Student: The target is a DsrE-like protein from Zymobacter: MAATSLLITLNHAPHGSAWAREGLEVALVAASLDQSVTLLLAGDGVFVALRGQEAGPLGQKGTLRMLEGLEMYDIGPIQVDKASLKARGLSSDHLIEGCVMCDARALLSRHANILVF

The starting design is a 78-residue minibinder: HFRPLSREEAIVRIIMQYYRMRKAGADRASLEFLFNFIREQLKKASPEEVEEIFDEVREELKDEDEEELEEVLEALLA

The two are predicted to dock like this:
Amino acid sequence: MAATSLLITLNHAPHGSAWAREGLEVALVAASLDQSVTLLLAGDGVFVALRGQEAGPLGQKGTLRMLEGLEMYDIGPIQVDKASLKARGLSSDHLIEGCVMCDARALLSRHANILVF
Amino acid sequence: HFRPLSREEAIVRIIMQYYRMRKAGADRASLEFLFNFIREQLKKASPEEVEEIFDEVREELKDEDEEELEEVLEALLA
């Protein structure tokens, strides 16, 4: 019954659209209002957590700083779909600190409240 | 480095995100969750706080369609 926990899944890369930034904003703000939040990166969303990537005009830097802010609000380790990461030739070594690899399907099945970005 | 948001600041921002997501055509379940979440937050606020929140949202979104925004704000209080 994890009905009060909110899962926010990011499925878009930080470049080319605002969806990743919008999802991170919702996560940050909901957590600041005492909502329990879990953040999942799946599909192209795994690029949101790449270490050392230079920001585009809209800002990979801004996205990365928002991820660091999520730790401030006690959003737990960022969940990164292992299959999505492997399909893109990436490993945990490419990700910022604070990430854990997960099975996105299992995580999605355990949450009643899911927002998709 | 982020600083903690005040409750009022957070509510202003989540209303703005709801509005943007609504305009962008986000899925119905996501919009329904945020709508209800915001209504719950507003119910905990005094009428004076709600007015301050809405005034700030209007200022932040002053370049948006005023009629559309007012419909959203009205629905959040209904």
């Amino acid at each position: 019954m994890a009905a009060t926990s909110l899962l926010i899944t990011l499925n878009h890369a930080p470049h080319g659209s605002a969806w990743a930034r919008e999802g991170l904003e919702v996560a940050l703000v909901a957590a600041s209002l005492d909502q329990s939040v879990t953040l999942l990166l799946a599909g192209d969303g795994v690029f949101v957590a790449l270490r050392g990537q230079e920001a585009g005009p809209l800002g990979q830097k801004g996205t990365l700083r928002m991820l660091e802010g999520l730790e401030m609000y006690d959003i737990g380790p960022i969940q990164v779909d292992k299959a999505s990461l492997k399909a893109r030739g990436l490993s945990s070594d490419h990700l910022i600190e604070g990430c854990v690899m997960c099975d996105a399907r299992a995580l999605l099945s355990r949450h009643a409240n899911i927002l998709v970005f | 480095h982020f600083r903690p948001l005040s409750r009022e600041e957070a509510i202003v921002r989540i209303i703005m995100q709801y509005y943007r997501m609504r305009k962008a055509g986000a899925d119905r379940a996501s919009l329904e969750f945020l709508f209800n979440f915001i209504r719950e937050q507003l119910k905990k606020a005094s009428p004076e706080e709600v007015e301050e929140i809405f005034d700030e949202v209007r200022e932040e979104l002053k370049d948006e369609d005023e009629e559309e925004l007012e419909e959203v704000l009205e629905a959040l209080l209904a």

How does it sit?

Tutor: All structures and outcomes here are computed, with no experimental check. The binder's first helix lies along target E25, V26, V29 and L33, with binder R13 forming a salt bridge to E25. Its second helix brings F33 to target strand residues L6 and L115, and F37 to target A30, L33 and Q35. Its opening loop reaches target M72 and Y73.

Student: The first candidate is R7I+I11T+R20Y. Binder I11 rests on target L33, while R7 grazes that leucine and R20 grazes target E22.

Tutor: This is predicted to diminish binding. No reliable placement emerges, so contacts cannot say which mutation matters.

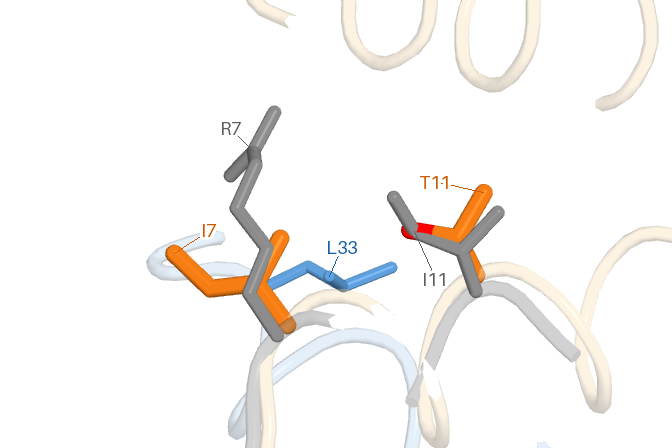
R7I and I11T near target L33, with old side chains gray, new ones orange and target residues blue. In every panel, a dashed line is a polar contact in that particular model; the text follows the consensus of the predictions, so the two can differ.

Student: What about F2P+R3P+Q41N? F2 touches target L28, R65, G69 and M72, R3 has no lasting partner, and Q41 meets target L33.

Tutor: The predicted effect is positive, and this becomes the template. P2 only brushes target M72, P3 stays free, and N41 keeps target L33. Contacts don't explain the gain; prolines may stiffen the loop, but no mutation is isolated.

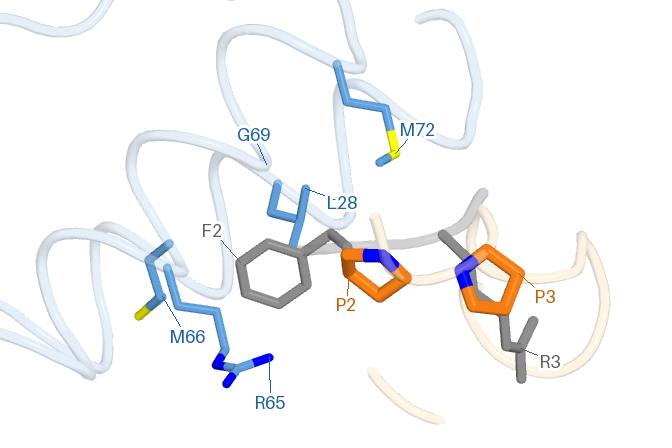
F2P and R3P with target L28, R65, G69 and M72.

Student: And A10N, where the alanine sits against target L33?

Tutor: It is predicted to diminish binding. N10 touches target V29 and L33 and hydrogen-bonds to target S32, but binder L5 loses its backbone hydrogen bond to target Y73. The larger side chain may displace the loop.

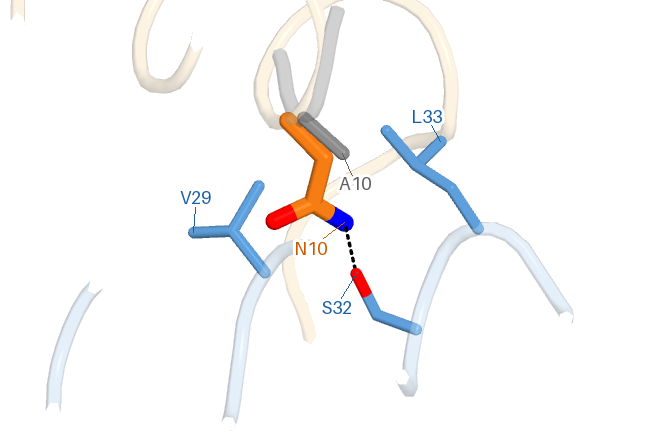
A10N with target V29, S32 and L33.

Student: F33H? That phenylalanine lies against target L6 and N113.

Tutor: The predicted effect is negative. H33 touches target N113 and L115 but leaves L6, although binder S30 gains a hydrogen bond to the target V116 backbone. A smaller, polar ring probably suits these leucines less well.

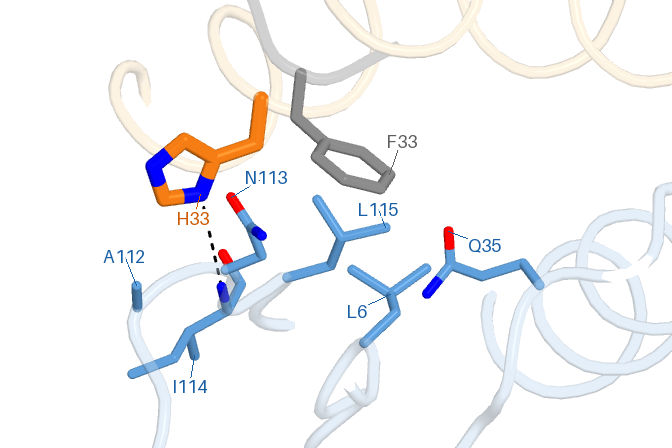
F33H with target L6, N113 and L115.

Student: Take S30V+F37T+N41L. S30 skims target I114 and L115, F37 covers target A30, L33 and Q35, and N41 touches target L33.

Tutor: Together they are predicted to diminish binding sharply, leaving no dependable arrangement. Losing the broad ring at 37 is one plausible cause.

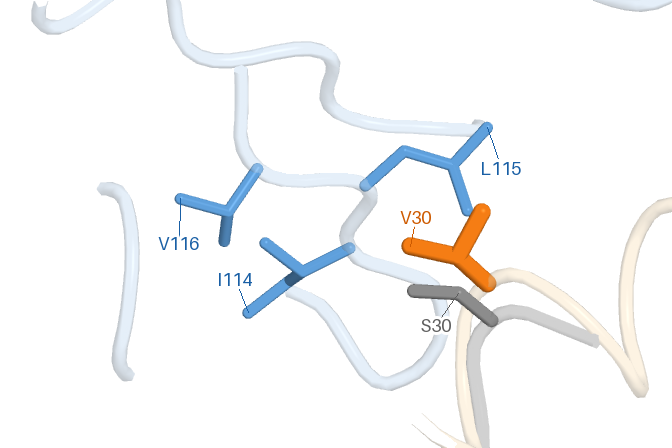
S30V, laid onto the template's pose, with target I114, L115 and V116.

Student: F33L+F37V replaces the rings facing target L6 and N113, and target A30, L33 and Q35. What happens?

Tutor: The predicted effect is strongly negative. Binder L33 keeps the old partners and binder I14 gains target L33, but V37 retains only target Q35. Smaller side chains probably leave hydrophobic surface uncovered.

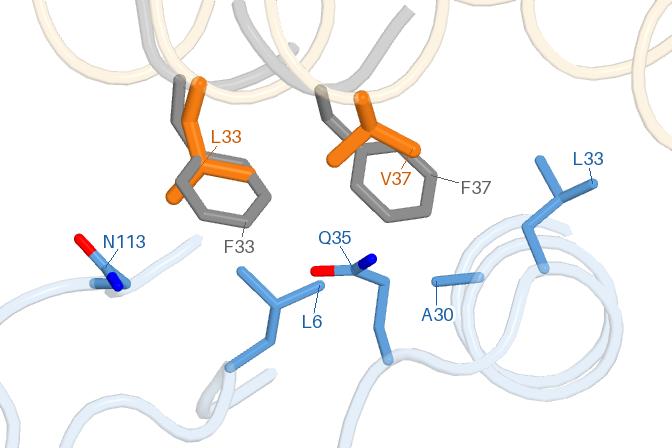
F33L and F37V with target L6, A30, L33, Q35 and N113.

Student: How does F33M fare, in that spot beside target L6 and N113?

Tutor: It is predicted to diminish binding. M33 keeps both and adds target L115, and binder S30 bonds to the target V116 backbone, but binder N41 leaves target L33. A flexible chain may fill the space less well than a rigid ring.

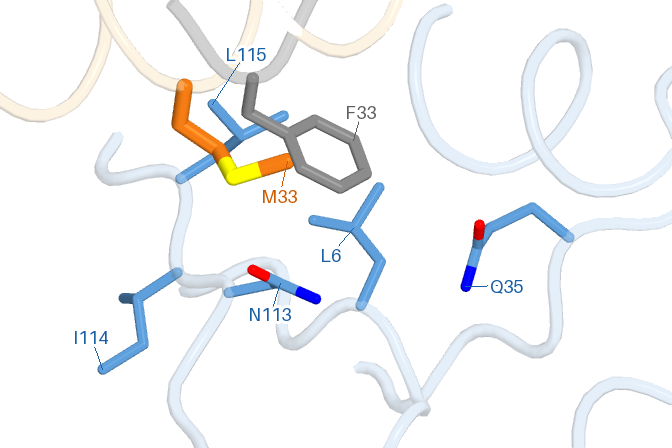
F33M with target L6, N113 and L115.

Student: Next is I11R+R13V. I11 touches target L33, while R13 pairs with target E25 and leans on target V29.

Tutor: The predicted effect is negative. Both new residues keep those neighbors, but valine cannot make the salt bridge. A new bridge from binder R7 to target D34 and a hydrogen bond from binder Q17 to target E25 apparently don't compensate.

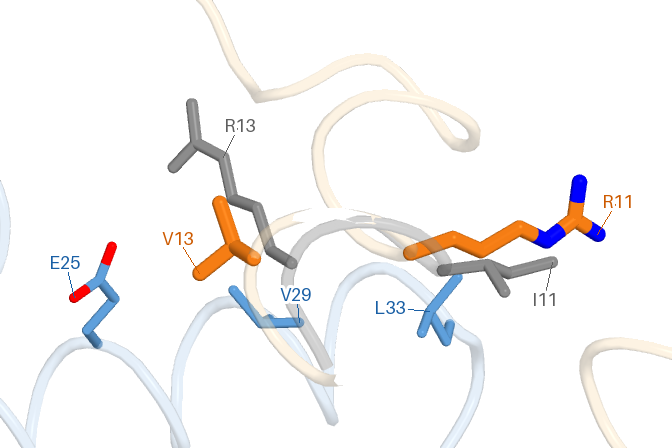
I11R and R13V with target E25, V29 and L33.

Student: And R13L+F33E+F37V? These alter the partner of target E25 and the rings by target L6 and A30.

Tutor: They are predicted to diminish binding greatly, and the complex is too uncertain to read. Removing a salt bridge and both rings while putting charge beside leucines could all contribute.

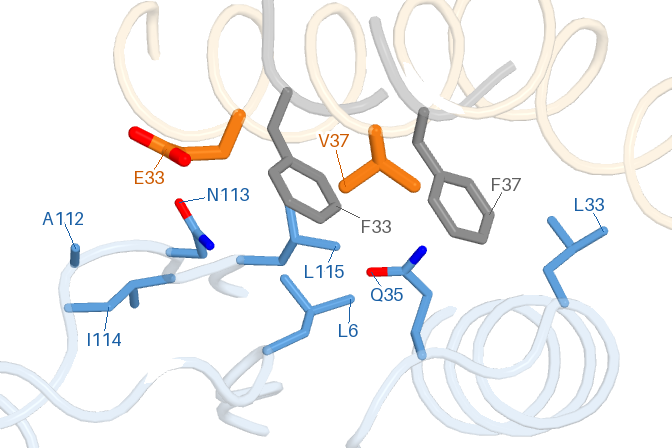
F33E and F37V with target L6, L33, Q35 and L115.

Student: What about I14G? The isoleucine contacts target V26 and V29.

Tutor: It is predicted to boost binding and joins the template. G14 scarcely reaches target V29, and binder R13 loses that valine, but binder Q17 gains target E25 and binder F33 gains target L115. Binder R20 also nears the like-charged target R21. Glycine usually destabilizes helices, but here removing bulk may let neighbors settle better.

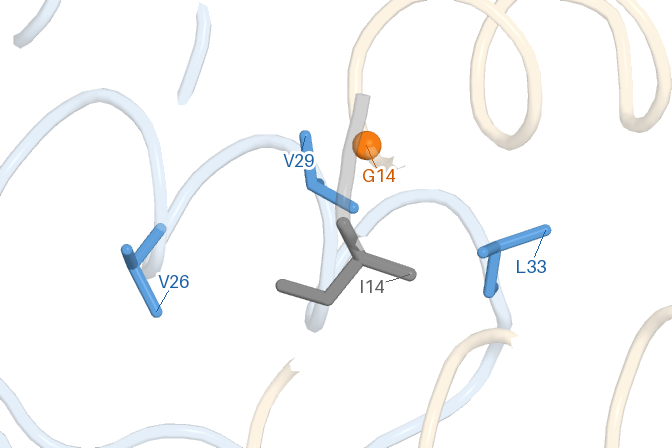
I14G with target V26, V29 and L33.

Student: Now L5N+I11S+N41V. L5 touches target L28 and S32 and bonds through its backbone to target Y73; I11 and N41 flank target L33.

Tutor: The predicted effect is negative. N5 loses its hold, S11 hardly reaches target L33, and V41 keeps it. Binder P3 moves onto target G69, M72 and Y73, which seemingly cannot replace the lost hydrophobic contacts and hydrogen bond.

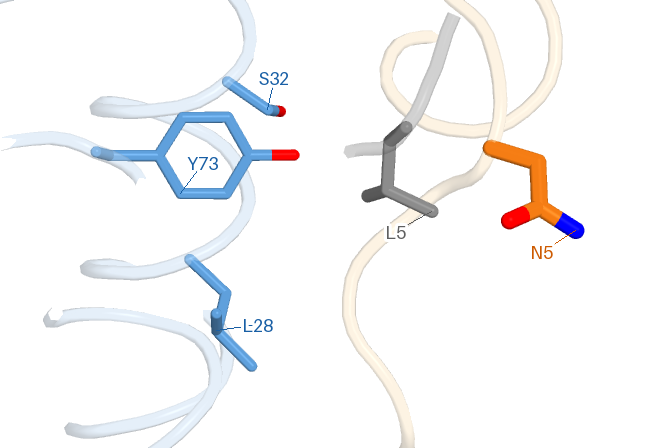
L5N with target L28, S32 and Y73.

Student: R13P+R20K? R13 bridges to target E25, and R20 lies near target R21.

Tutor: The pair is predicted to diminish binding severely, with no trustworthy docking. Proline removes the bridge and probably disrupts the first helix, while lysine keeps the like charge.

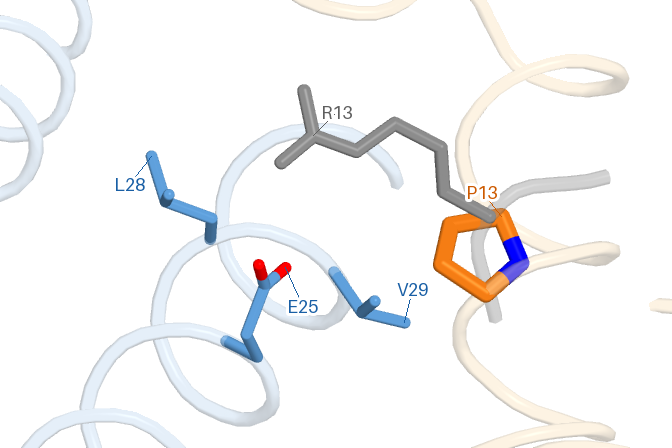
R13P with target E25, L28 and V29.

Student: Consider I11F+F37A. Both old residues touch target L33, and F37 also meets target A30 and Q35.

Tutor: The predicted effect is strongly negative, and the binder's position is unresolved. Every candidate lacking F37 has fared much worse, suggesting its ring matters, though it never changes alone.

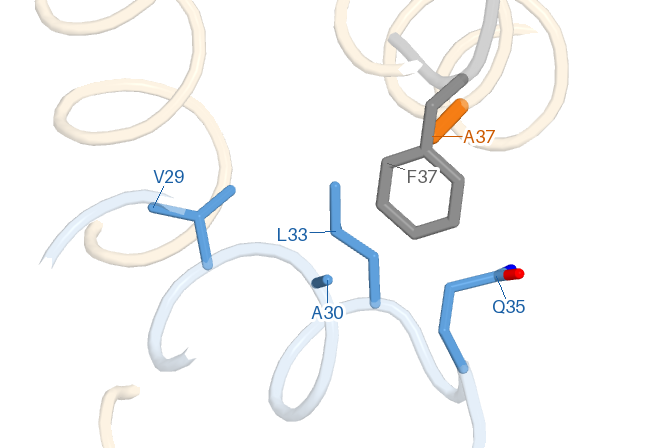
F37A with target V29, A30, L33 and Q35.

Student: How about A24G+S30N? A24 has no persistent contact now, and S30 only brushes target L115, V116 and F117.

Tutor: This is predicted to boost binding greatly and becomes the template. G24 stays free, while N30 hydrogen-bonds to the target V116 backbone and rests against target F117. Binder R13 gains target L28 and V29, and binder M21 trades target F117 for E22. Binder Q17 loses a hydrogen bond to target E22, and binder R20 leaves target R21. Asparagine's amide plausibly suits the strand's backbone, but G24 may contribute too.

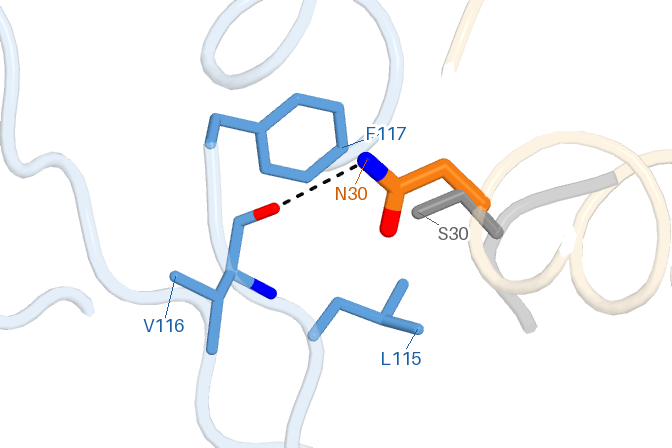
S30N with target L115, V116 and F117.

Student: Then P4F+A10E+G14F? P4 touches target Y73, A10 touches target L33, and G14 just reaches target V29.

Tutor: The predicted effect is heavily negative, with no credible placement. Crowding at 10 and 14 would fit the earlier single mutations, but remains an inference.

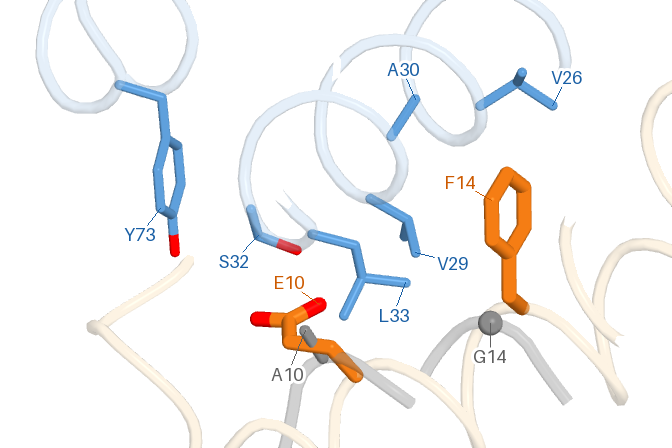
A10E and G14F with target V26, V29, S32 and L33.

Student: What of R13I+N30L? R13 spans target E25, L28 and V29, and N30 holds target V116 and F117.

Tutor: They are predicted to diminish binding substantially. I13 keeps only target V29; L30 touches target L115 and F117 without the hydrogen bond. Binder M21 also loses target E22 and V26. Hydrophobic side chains apparently cannot substitute for this pair of polar anchors.

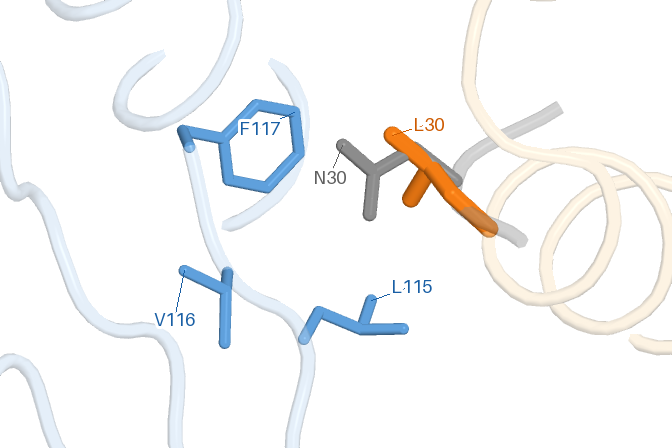
N30L with target L115, V116 and F117.

Student: And F33L alone? The ring now touches target L6, V26 and L115.

Tutor: The predicted effect is strongly negative. Leucine keeps target L6 and L115 but exchanges target V26 for N113, while binder R13 loses target L28 and V29. Phenylalanine's size and shape probably help seat both helices.

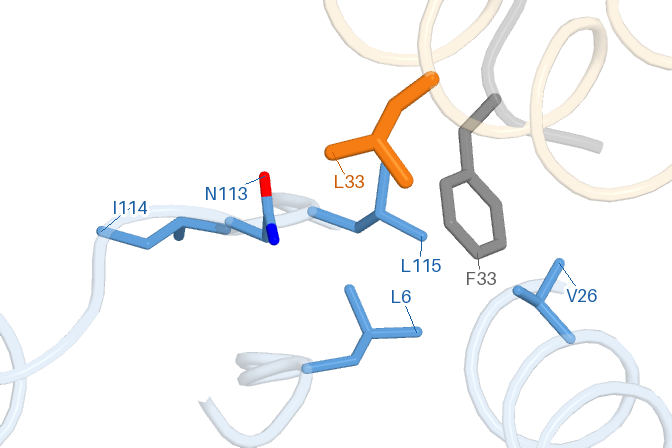
F33L with target L6, V26, N113 and L115.

Student: Which design comes out best overall?

Tutor: The template carrying F2P+R3P+I14G+A24G+S30N+Q41N, which has a confidently modelled interface and is predicted to bind far better than the start: HPPPLSREEAIVRGIMQYYRMRKGGADRANLEFLFNFIRENLKKASPEEVEEIFDEVREELKDEDEEELEEVLEALLA

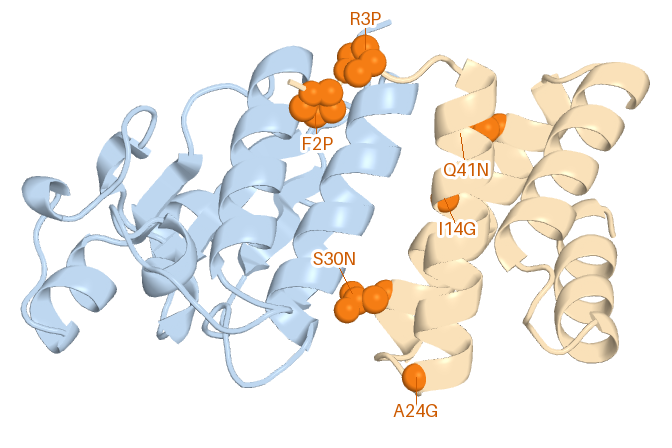
The final complex, with the target pale blue, the binder pale orange and changed side chains as orange spheres.

Student: So what does this target want from a binder?

Tutor: The predictions favor phenylalanine at binder 33, against target L6, V26 and L115, and at 37, over target V29, A30, L33 and Q35. They favor arginine at 13 for target E25, asparagine at 30 for the target V116 backbone, and small residues at 10 and 14. They also lean toward keeping binder L5 by target S32 and Y73, and binder I11 on target L33. The evidence is cleanest at 10, 14 and 33, which change alone. They disfavor replacing either ring, crowding the first helix, and trading the polar anchors for hydrophobic side chains.